Side-chain replacements in a minibinder against a putative pterin-4-alpha-carbinolamine dehydratase

The target is a putative pterin-4-alpha-carbinolamine dehydratase from Pseudomonadota.

Target sequence: MSLATERCIPDAPAMPVDDTVKLAAAQLDDWQVIGPQLEKTFRFGNFHETMALVNAIAWIAHSQDHHPDLEVDYNRCRVIWSTHSAGGLTRNDFICAARVDALFPDSDTE

Starting binder sequence: SAEEEALKGVTIETVKEFAKAIEEGNFAAKLKEMGLSPRPLYEVLKELAKEVTDEEEKRQVSVVLDVLFIIIKRQQ

Structure prediction before any mutation:
């Protein structure tokens, strides 16, 4: 069962911390669990490329009604998923991270 | 080629399918299914975008172009 095809649900419960680390390692591509946050930094050559990622993430977030924090510079974007209302990471955070990963084909397709 | 023939069949409906695939986590699989490469598709959609006047269709073309763009640039 792929995380990327699951849908976010309202009022998802916080996950046990050990489960978050295991899920990130098992099903996500280079996302870090840091306290109540699940984050990854993407790097590009310029601001146009960086903002293209932001646009794609906005599309995903809108479709799932679950939104990240974004730190955007001219050549990088740190994407931070969290669920403040649950007091910890939820499966929704992982679903959304997996959908971002699913934007990219296998790295050898370029 | 088969890809060239697939590219000739690209329309605004194709864009809508790719926009949906972004939402469903299926974008890369959709490319493979249709036999389409990011760079040639990107160029075709840039030209198609010039003809689009509907606001929702503009947003759909925009996000599909942006996803293709980041895929193309990931190698840099």
């Amino acid at each position: 069962m792929s995380l990327a095809t699951e849908r976010c649900i309202p009022d998802a419960p916080a996950m046990p911390v050990d489960d978050t680390v295991k899920l990130a390692a098992a099903q996500l591509d280079d996302w870090q669990v840091i306290g109540p946050q699940l984050e990854k930094t993407f790097r590009f050559g310029n601001f146009h490329e960086t903002m293209a990622l932001v646009n794609a993430i906005a599309w995903i977030a809108h479709s799932q009604d679950h939104h990240p924090d974004l730190e955007v510079d001219y050549n990088r974007c740190r994407v931070i998923w969290s669920t403040h209302s649950a007091g910890g990471l939820t499966r929704n955070d992982f679903i959304c991270a997996a959908r971002v990963d699913a934007l990219f084909p296998d790295s050898d397709t370029e | 080629s088969a890809e060239e023939e697939a590219l000739k069949g690209v329309t605004i409906e194709t864009v809508k399918e790719f926009a949906k695939a972004i939402e469903e986590g299926n974008f890369a699989a959709k490319l493979k299914e249709m036999g389409l490469s990011p760079r040639p598709l990107y160029e075709v959609l840039k030209e198609l975008a010039k003809e689009v006047t509907d606001e929702e269709e503009k947003r759909q073309v925009s996000v599909v172009l942006d996803v293709l763009f980041i895929i193309i640039k990931r190698q840099q």

All structures and binding outcomes described here are predicted rather than measured.

1. V63Q, made in helix 5 of the starting binder, the initial parent, is predicted to weaken binding greatly. The valine rests against target W59, whereas the mutant cannot be placed reliably on the target. A longer, polar amide is probably a poor substitute for a compact hydrocarbon beside the indole ring.

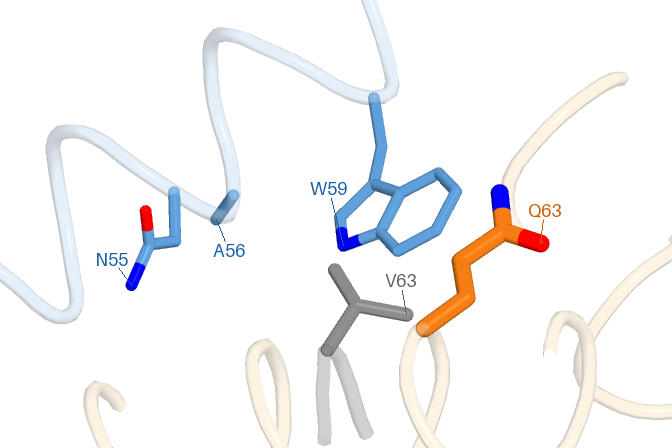
Binder replacement V63Q is shown with target N55, A56 and W59, with the old side chain gray, the new one orange and target residues blue. The close-ups each come from a single predicted structure, whose polar contacts are dashed; the description keeps to bonds found in a majority of the models.

2. With I70L in helix 5 and R74E in the following loop, the modelled interface is essentially unchanged. Leucine keeps the isoleucine's contacts with target F44, A52 and L53 but loses F104, which binder residue 74 touches as either arginine or glutamate. The replacements could be individually neutral or could offset each other, and neither is kept.

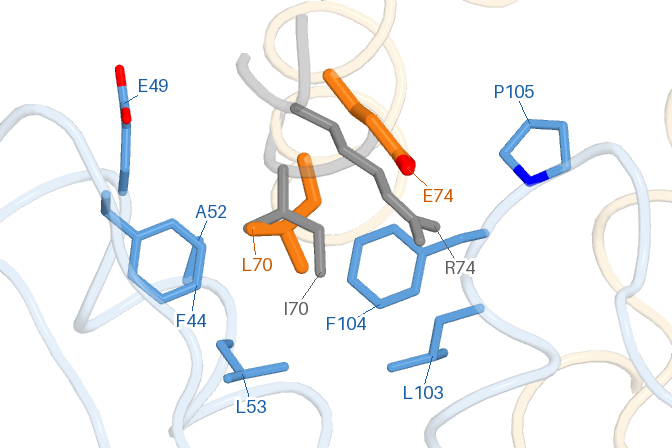
Binder replacements I70L and R74E are shown with target F44, E49, A52, L53, L103, F104 and P105.

3. A28M in helix 3 and F69E in helix 5 together make the modelled interface deteriorate. Methionine touches target P105 just as alanine does, but the glutamate puts a negative charge beside target E49, where the phenyl ring lay. Repulsion is a plausible cause, though the replacements are not separated. Elsewhere, binder K73 gains a salt bridge to E49, and binder I70 loses contact with target F44.

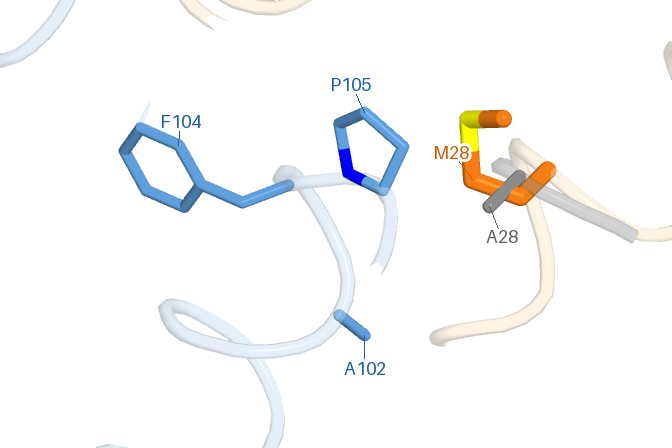
Binder replacement A28M is shown with target A102, F104 and P105.

4. I70F is predicted to weaken binding severely. The parent's isoleucine fits among target F44, A52, L53 and F104, and with phenylalanine no dependable binding arrangement emerges. Hydrophobicity alone appears insufficient, perhaps because this patch cannot accommodate a rigid ring.

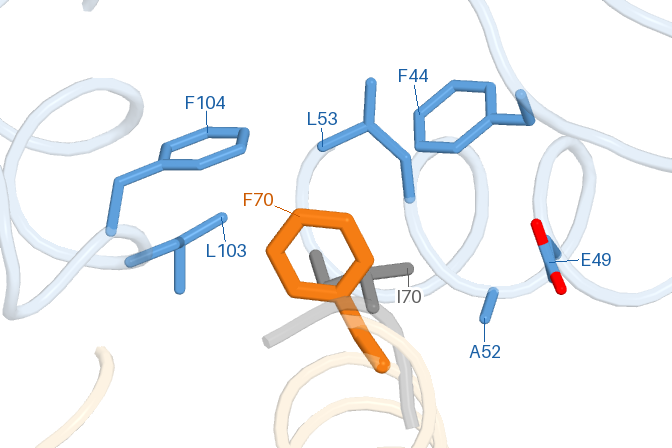
Binder replacement I70F is shown with target F44, E49, A52, L53, L103 and F104.

5. With D66Y in helix 5, the modelled interface deteriorates sharply. The aspartate lies against target A52 and N55 and forms a hydrogen bond to N55, while the mutant's position on the target is uncertain. Either the added bulk or the loss of the carboxylate could be responsible.

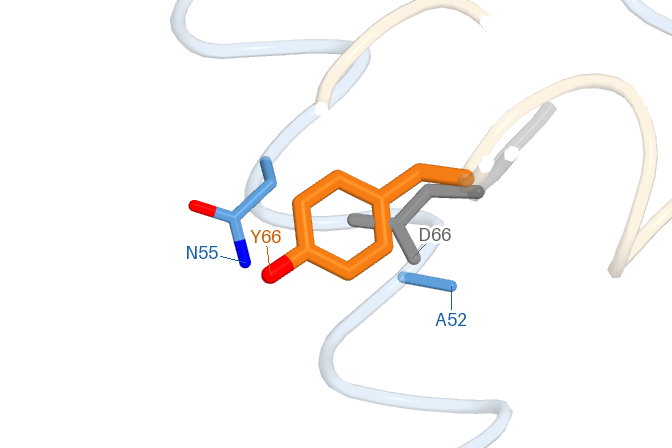
Binder replacement D66Y is shown with target A52 and N55.

6. D66N is predicted to weaken binding greatly. Asparagine is close to aspartate in size and could in principle hydrogen-bond to target N55, yet no well-defined complex results. This suggests that the charge or hydrogen-bonding pattern of the carboxylate matters, beyond its small size.

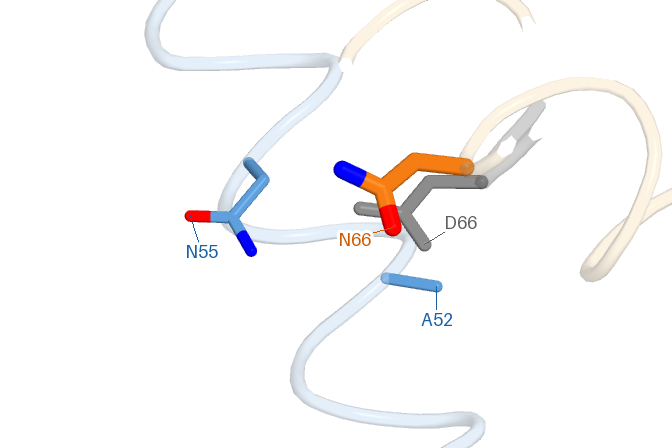
Binder replacement D66N is shown with target A52 and N55.

7. E23Q in helix 2, paired with Q75K near the C terminus, leaves predicted binding about the same. Glutamine still touches target W59 and S63, hydrogen-bonds to W59 (now to its backbone), and retains the main-chain hydrogen bond to target R99. Binder residue 75 has no persistent partner in either form, and binder F69 gains contact with target H48. The parent is retained.

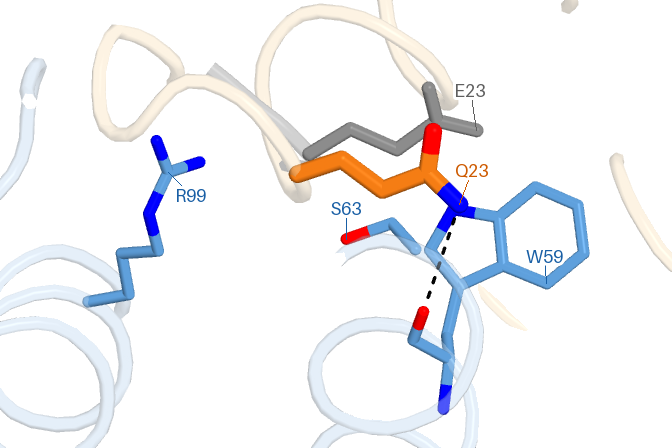
Binder replacement E23Q is shown with target W59, S63 and R99.

8. When E24Y in helix 2 accompanies D66M, the modelled interface deteriorates severely. In the parent, E24 only grazes target A4, T5 and R99, while D66 bonds to target N55; the mutant has no reliable placement. Losing the aspartate could suffice, given the other replacements at 66, but E24Y may contribute.

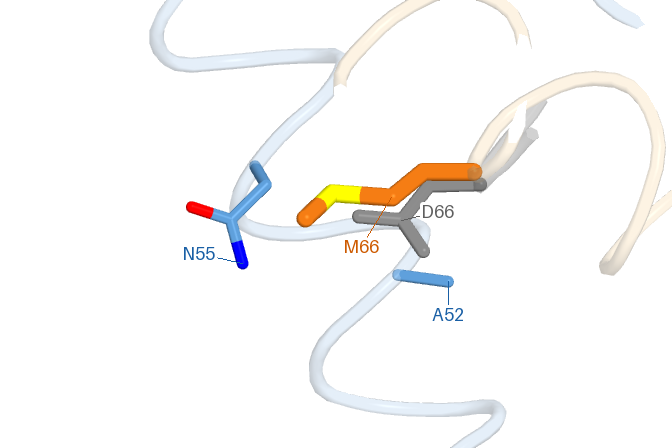
Binder replacement D66M is shown with target A52 and N55.

9. G25L, in the loop after helix 2, and K73H, in helix 5, are together predicted to weaken binding greatly. The glycine skims target A4, R99 and A102, and the lysine lies against target E49. The mutant yields no trustworthy complex. Leucine may strain a turn suited to glycine, or histidine may be a poorer partner for E49, and the two effects cannot be told apart.

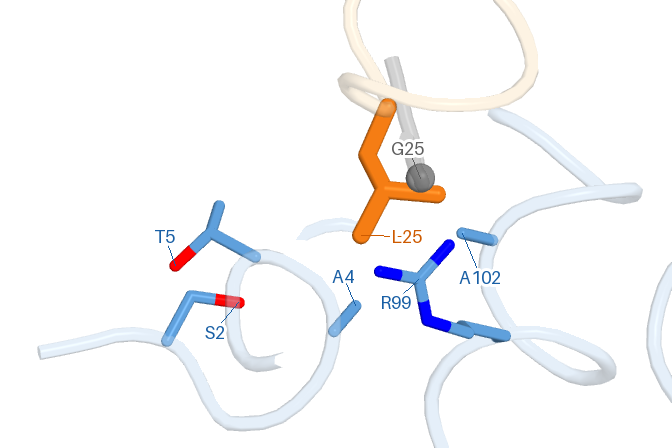
Binder replacement G25L is shown with target S2, A4, T5, R99 and A102.

10. I70Q makes the modelled interface deteriorate drastically. The isoleucine's fit against target F44, A52, L53 and F104 gives way to an uncertain binding mode. These nonpolar side chains offer an amide no hydrogen bonds, so burying it is probably costly.

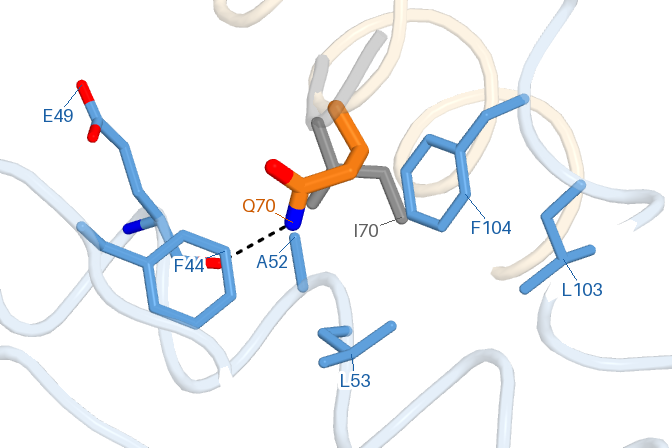
Binder replacement I70Q is shown with target F44, E49, A52, L53, L103 and F104.

11. I71P, in helix 5, is predicted to weaken binding severely. The isoleucine touches target P105, whereas the mutant finds no settled position. Proline lacks the backbone NH needed for helical hydrogen bonding, so it may distort this part of the helix as well as removing a hydrophobic contact.

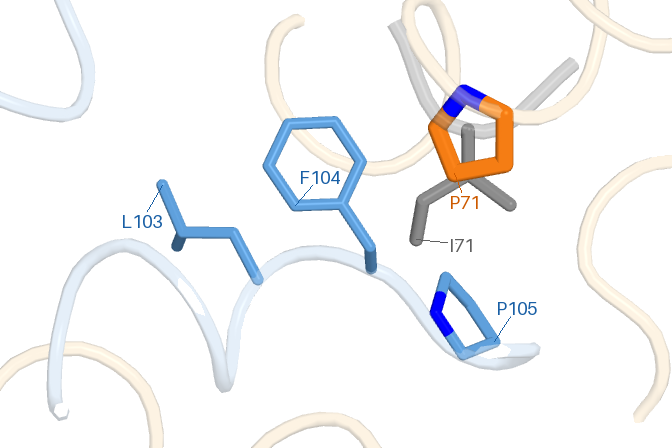
Binder replacement I71P is shown with target L103, F104 and P105.

12. With E23S, predicted binding holds steady, and the parent stays. Serine gives up the side-chain contacts with target W59 and S63 but keeps the main-chain hydrogen bond to target R99. Taken with the glutamine mutant, this suggests that the side chain at binder position 23 contributes little.

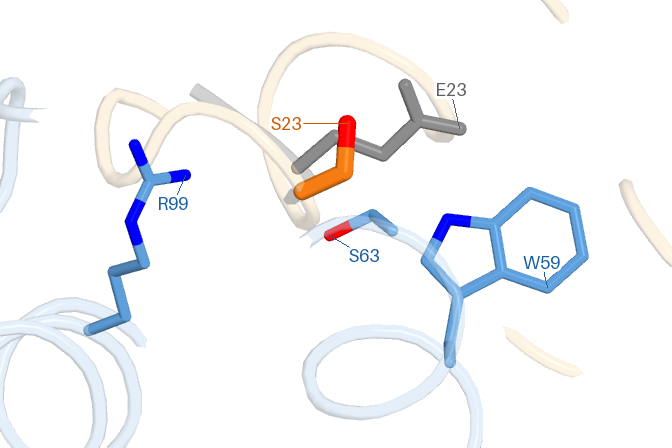
Binder replacement E23S is shown with target W59, S63 and R99.

13. E17K in helix 2 and N26Q in helix 3 are together predicted to strengthen binding greatly, and this mutant becomes the parent. Their own contacts do not explain the gain: before and after, residue 17 has no lasting partner and residue 26 only brushes target T5. Nearby, however, binder F27 now meets target L103, and binder A28 forms a hydrogen bond with target A102, backbone to backbone. The start of helix 3 may be seated better, though neither replacement can be credited alone.

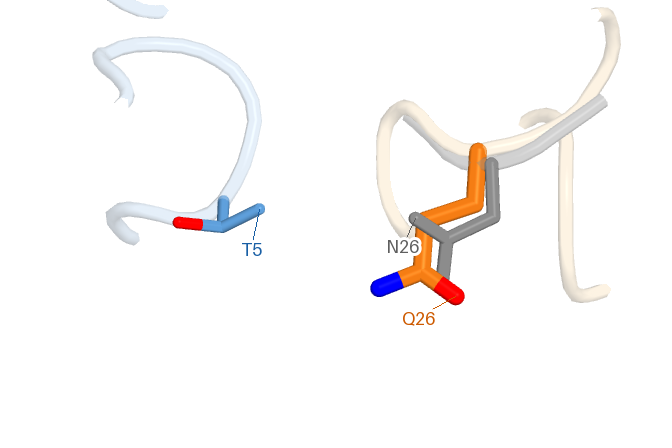
Binder replacement N26Q is shown with target T5.

14. With K73T, the modelled interface deteriorates sharply. Threonine still touches target E49 but cannot complement its negative charge. Binder F69 gains target H48, while binder I22 loses target I60 and binder F27 loses target L103. The long, cationic lysine may help hold the whole binder in register, which would also fit the earlier mutant containing K73H.

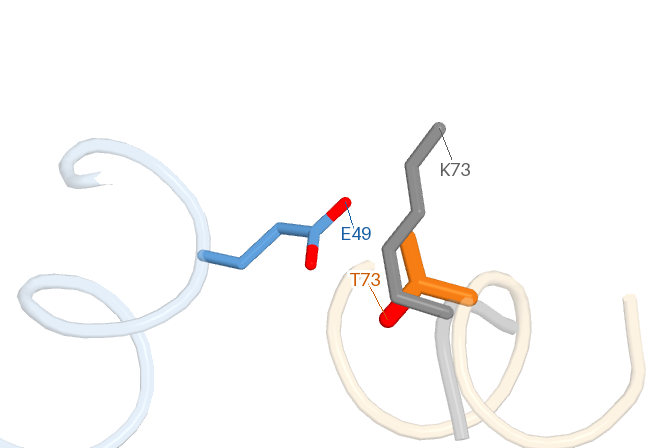
Binder replacement K73T is shown with target E49.

15. I70L, now made alone, is predicted to weaken binding. Leucine again reaches target F44, A52 and L53 but misses F104. Binder I22 also loses target I60 and L103, and binder F27 loses L103, although binder S62 gains a hydrogen bond to target N55. Isoleucine's branching seems to fit better here; the neutral result in mutant 2 involved both R74E and a different parent.

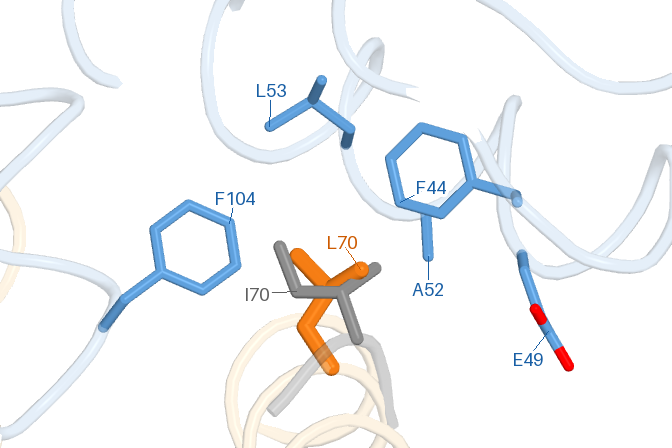
Binder replacement I70L is shown with target F44, E49, A52, L53 and F104.

16. E24R causes the modelled interface to deteriorate greatly. Arginine, like glutamate, makes only glancing contact with target A4, T5 and R99. Binder S62 gains a hydrogen bond to target N55, but binder I22 and F27 both leave target L103, and the backbone bond from binder A28 to target A102 disappears. A positive charge near target R99 may push this end of the binder away.

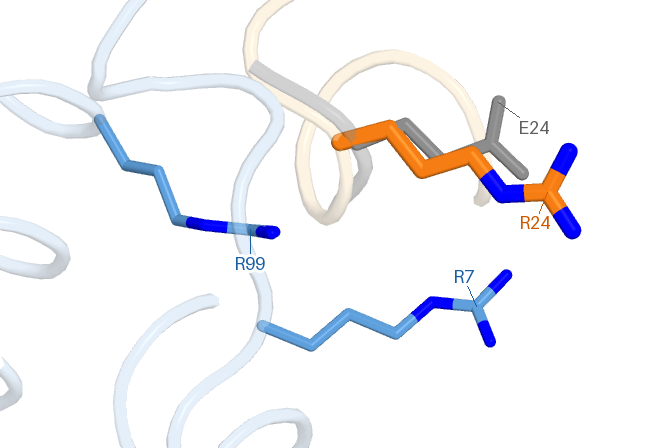
Binder replacement E24R is shown with target R7 and R99.

17. With I22M in helix 2, the modelled interface improves, and the replacement is carried forward. Methionine keeps the contacts with target W59 and L103 and exchanges I60 for A56. Its flexible, unbranched chain may follow this hydrophobic surface more closely. Binder V63 gains contact with target N55, while target W59 loses its hydrogen bond with the backbone of binder A19 and its packing against binder E23.

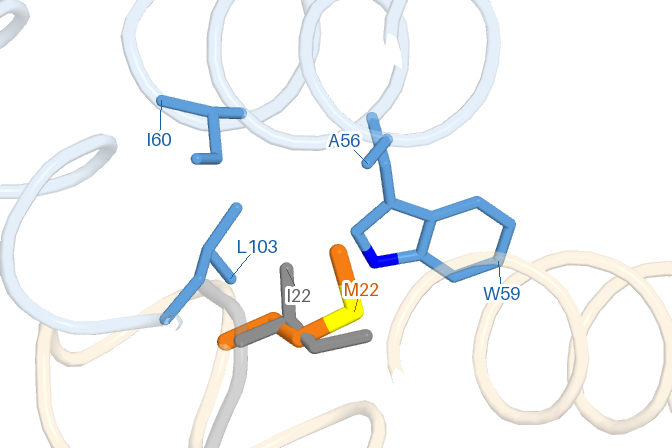
Binder replacement I22M is shown with target A56, W59, I60 and L103.

18. F69L is predicted to strengthen binding and gives a new parent. Phenylalanine touches target H48 and E49, whereas leucine touches only E49, and binder R74 now reaches target F42. A smaller, uncharged side chain may let the end of helix 5 settle without the repulsion suspected for glutamate at this position.

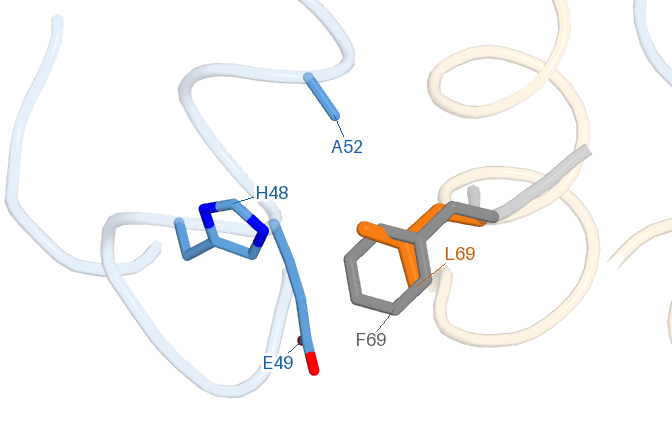
Binder replacement F69L is shown with target H48, E49 and A52.

19. K32F, in helix 3, makes no appreciable difference to predicted binding and is not kept. Neither side chain holds a persistent contact with the target, so the added hydrophobic surface presumably has nothing to engage.

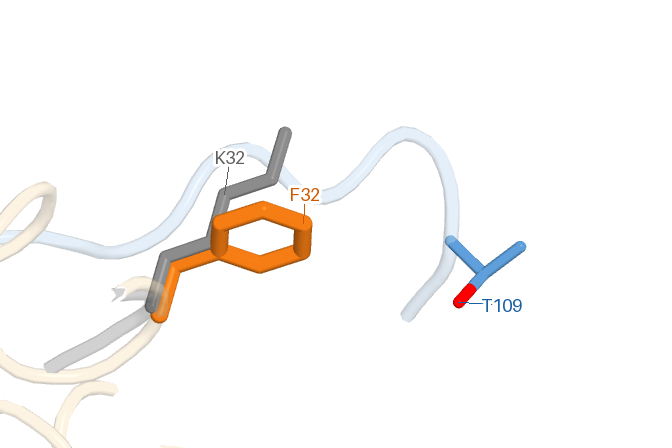
Binder replacement K32F is shown with target T109.

The best design overall is mutant 18, which carries E17K, I22M, N26Q and F69L. Its interface is modelled with confidence and is greatly improved over that of the starting binder.

Final binder sequence: SAEEEALKGVTIETVKKFAKAMEEGQFAAKLKEMGLSPRPLYEVLKELAKEVTDEEEKRQVSVVLDVLLIIIKRQQ

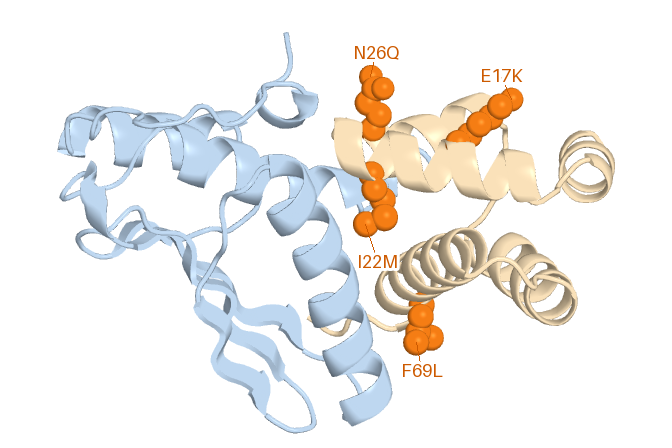
The final complex is shown with the target pale blue, the binder pale orange and the side chains that differ from the start as orange spheres.

The predictions favor a binder that covers the target's hydrophobic surface with well-fitted nonpolar side chains. Binder V63 and M22 meet target W59, and binder M22, F27, V67 and I71 gather around target L103. At binder position 70, isoleucine best suits the patch formed by target F44, A52, L53 and F104. The contact of binder F27 with target L103 and the backbone bond from binder A28 to target A102 appear worth preserving; both arrive with the K17 and Q26 pair.

Around this core, the predictions favor aspartate at binder position 66, facing target N55, and leucine at 69 and lysine at 73, beside target E49. Binder positions 23 and 32 tolerate the replacements tried. The changes to avoid in the binder are a polar amide at 63 or 70, an aromatic ring at 70, proline at 71, arginine at 24, and loss of D66 or K73. A negative charge at 69 and a bulky residue at 25 are also suspect, although each appears only alongside another replacement.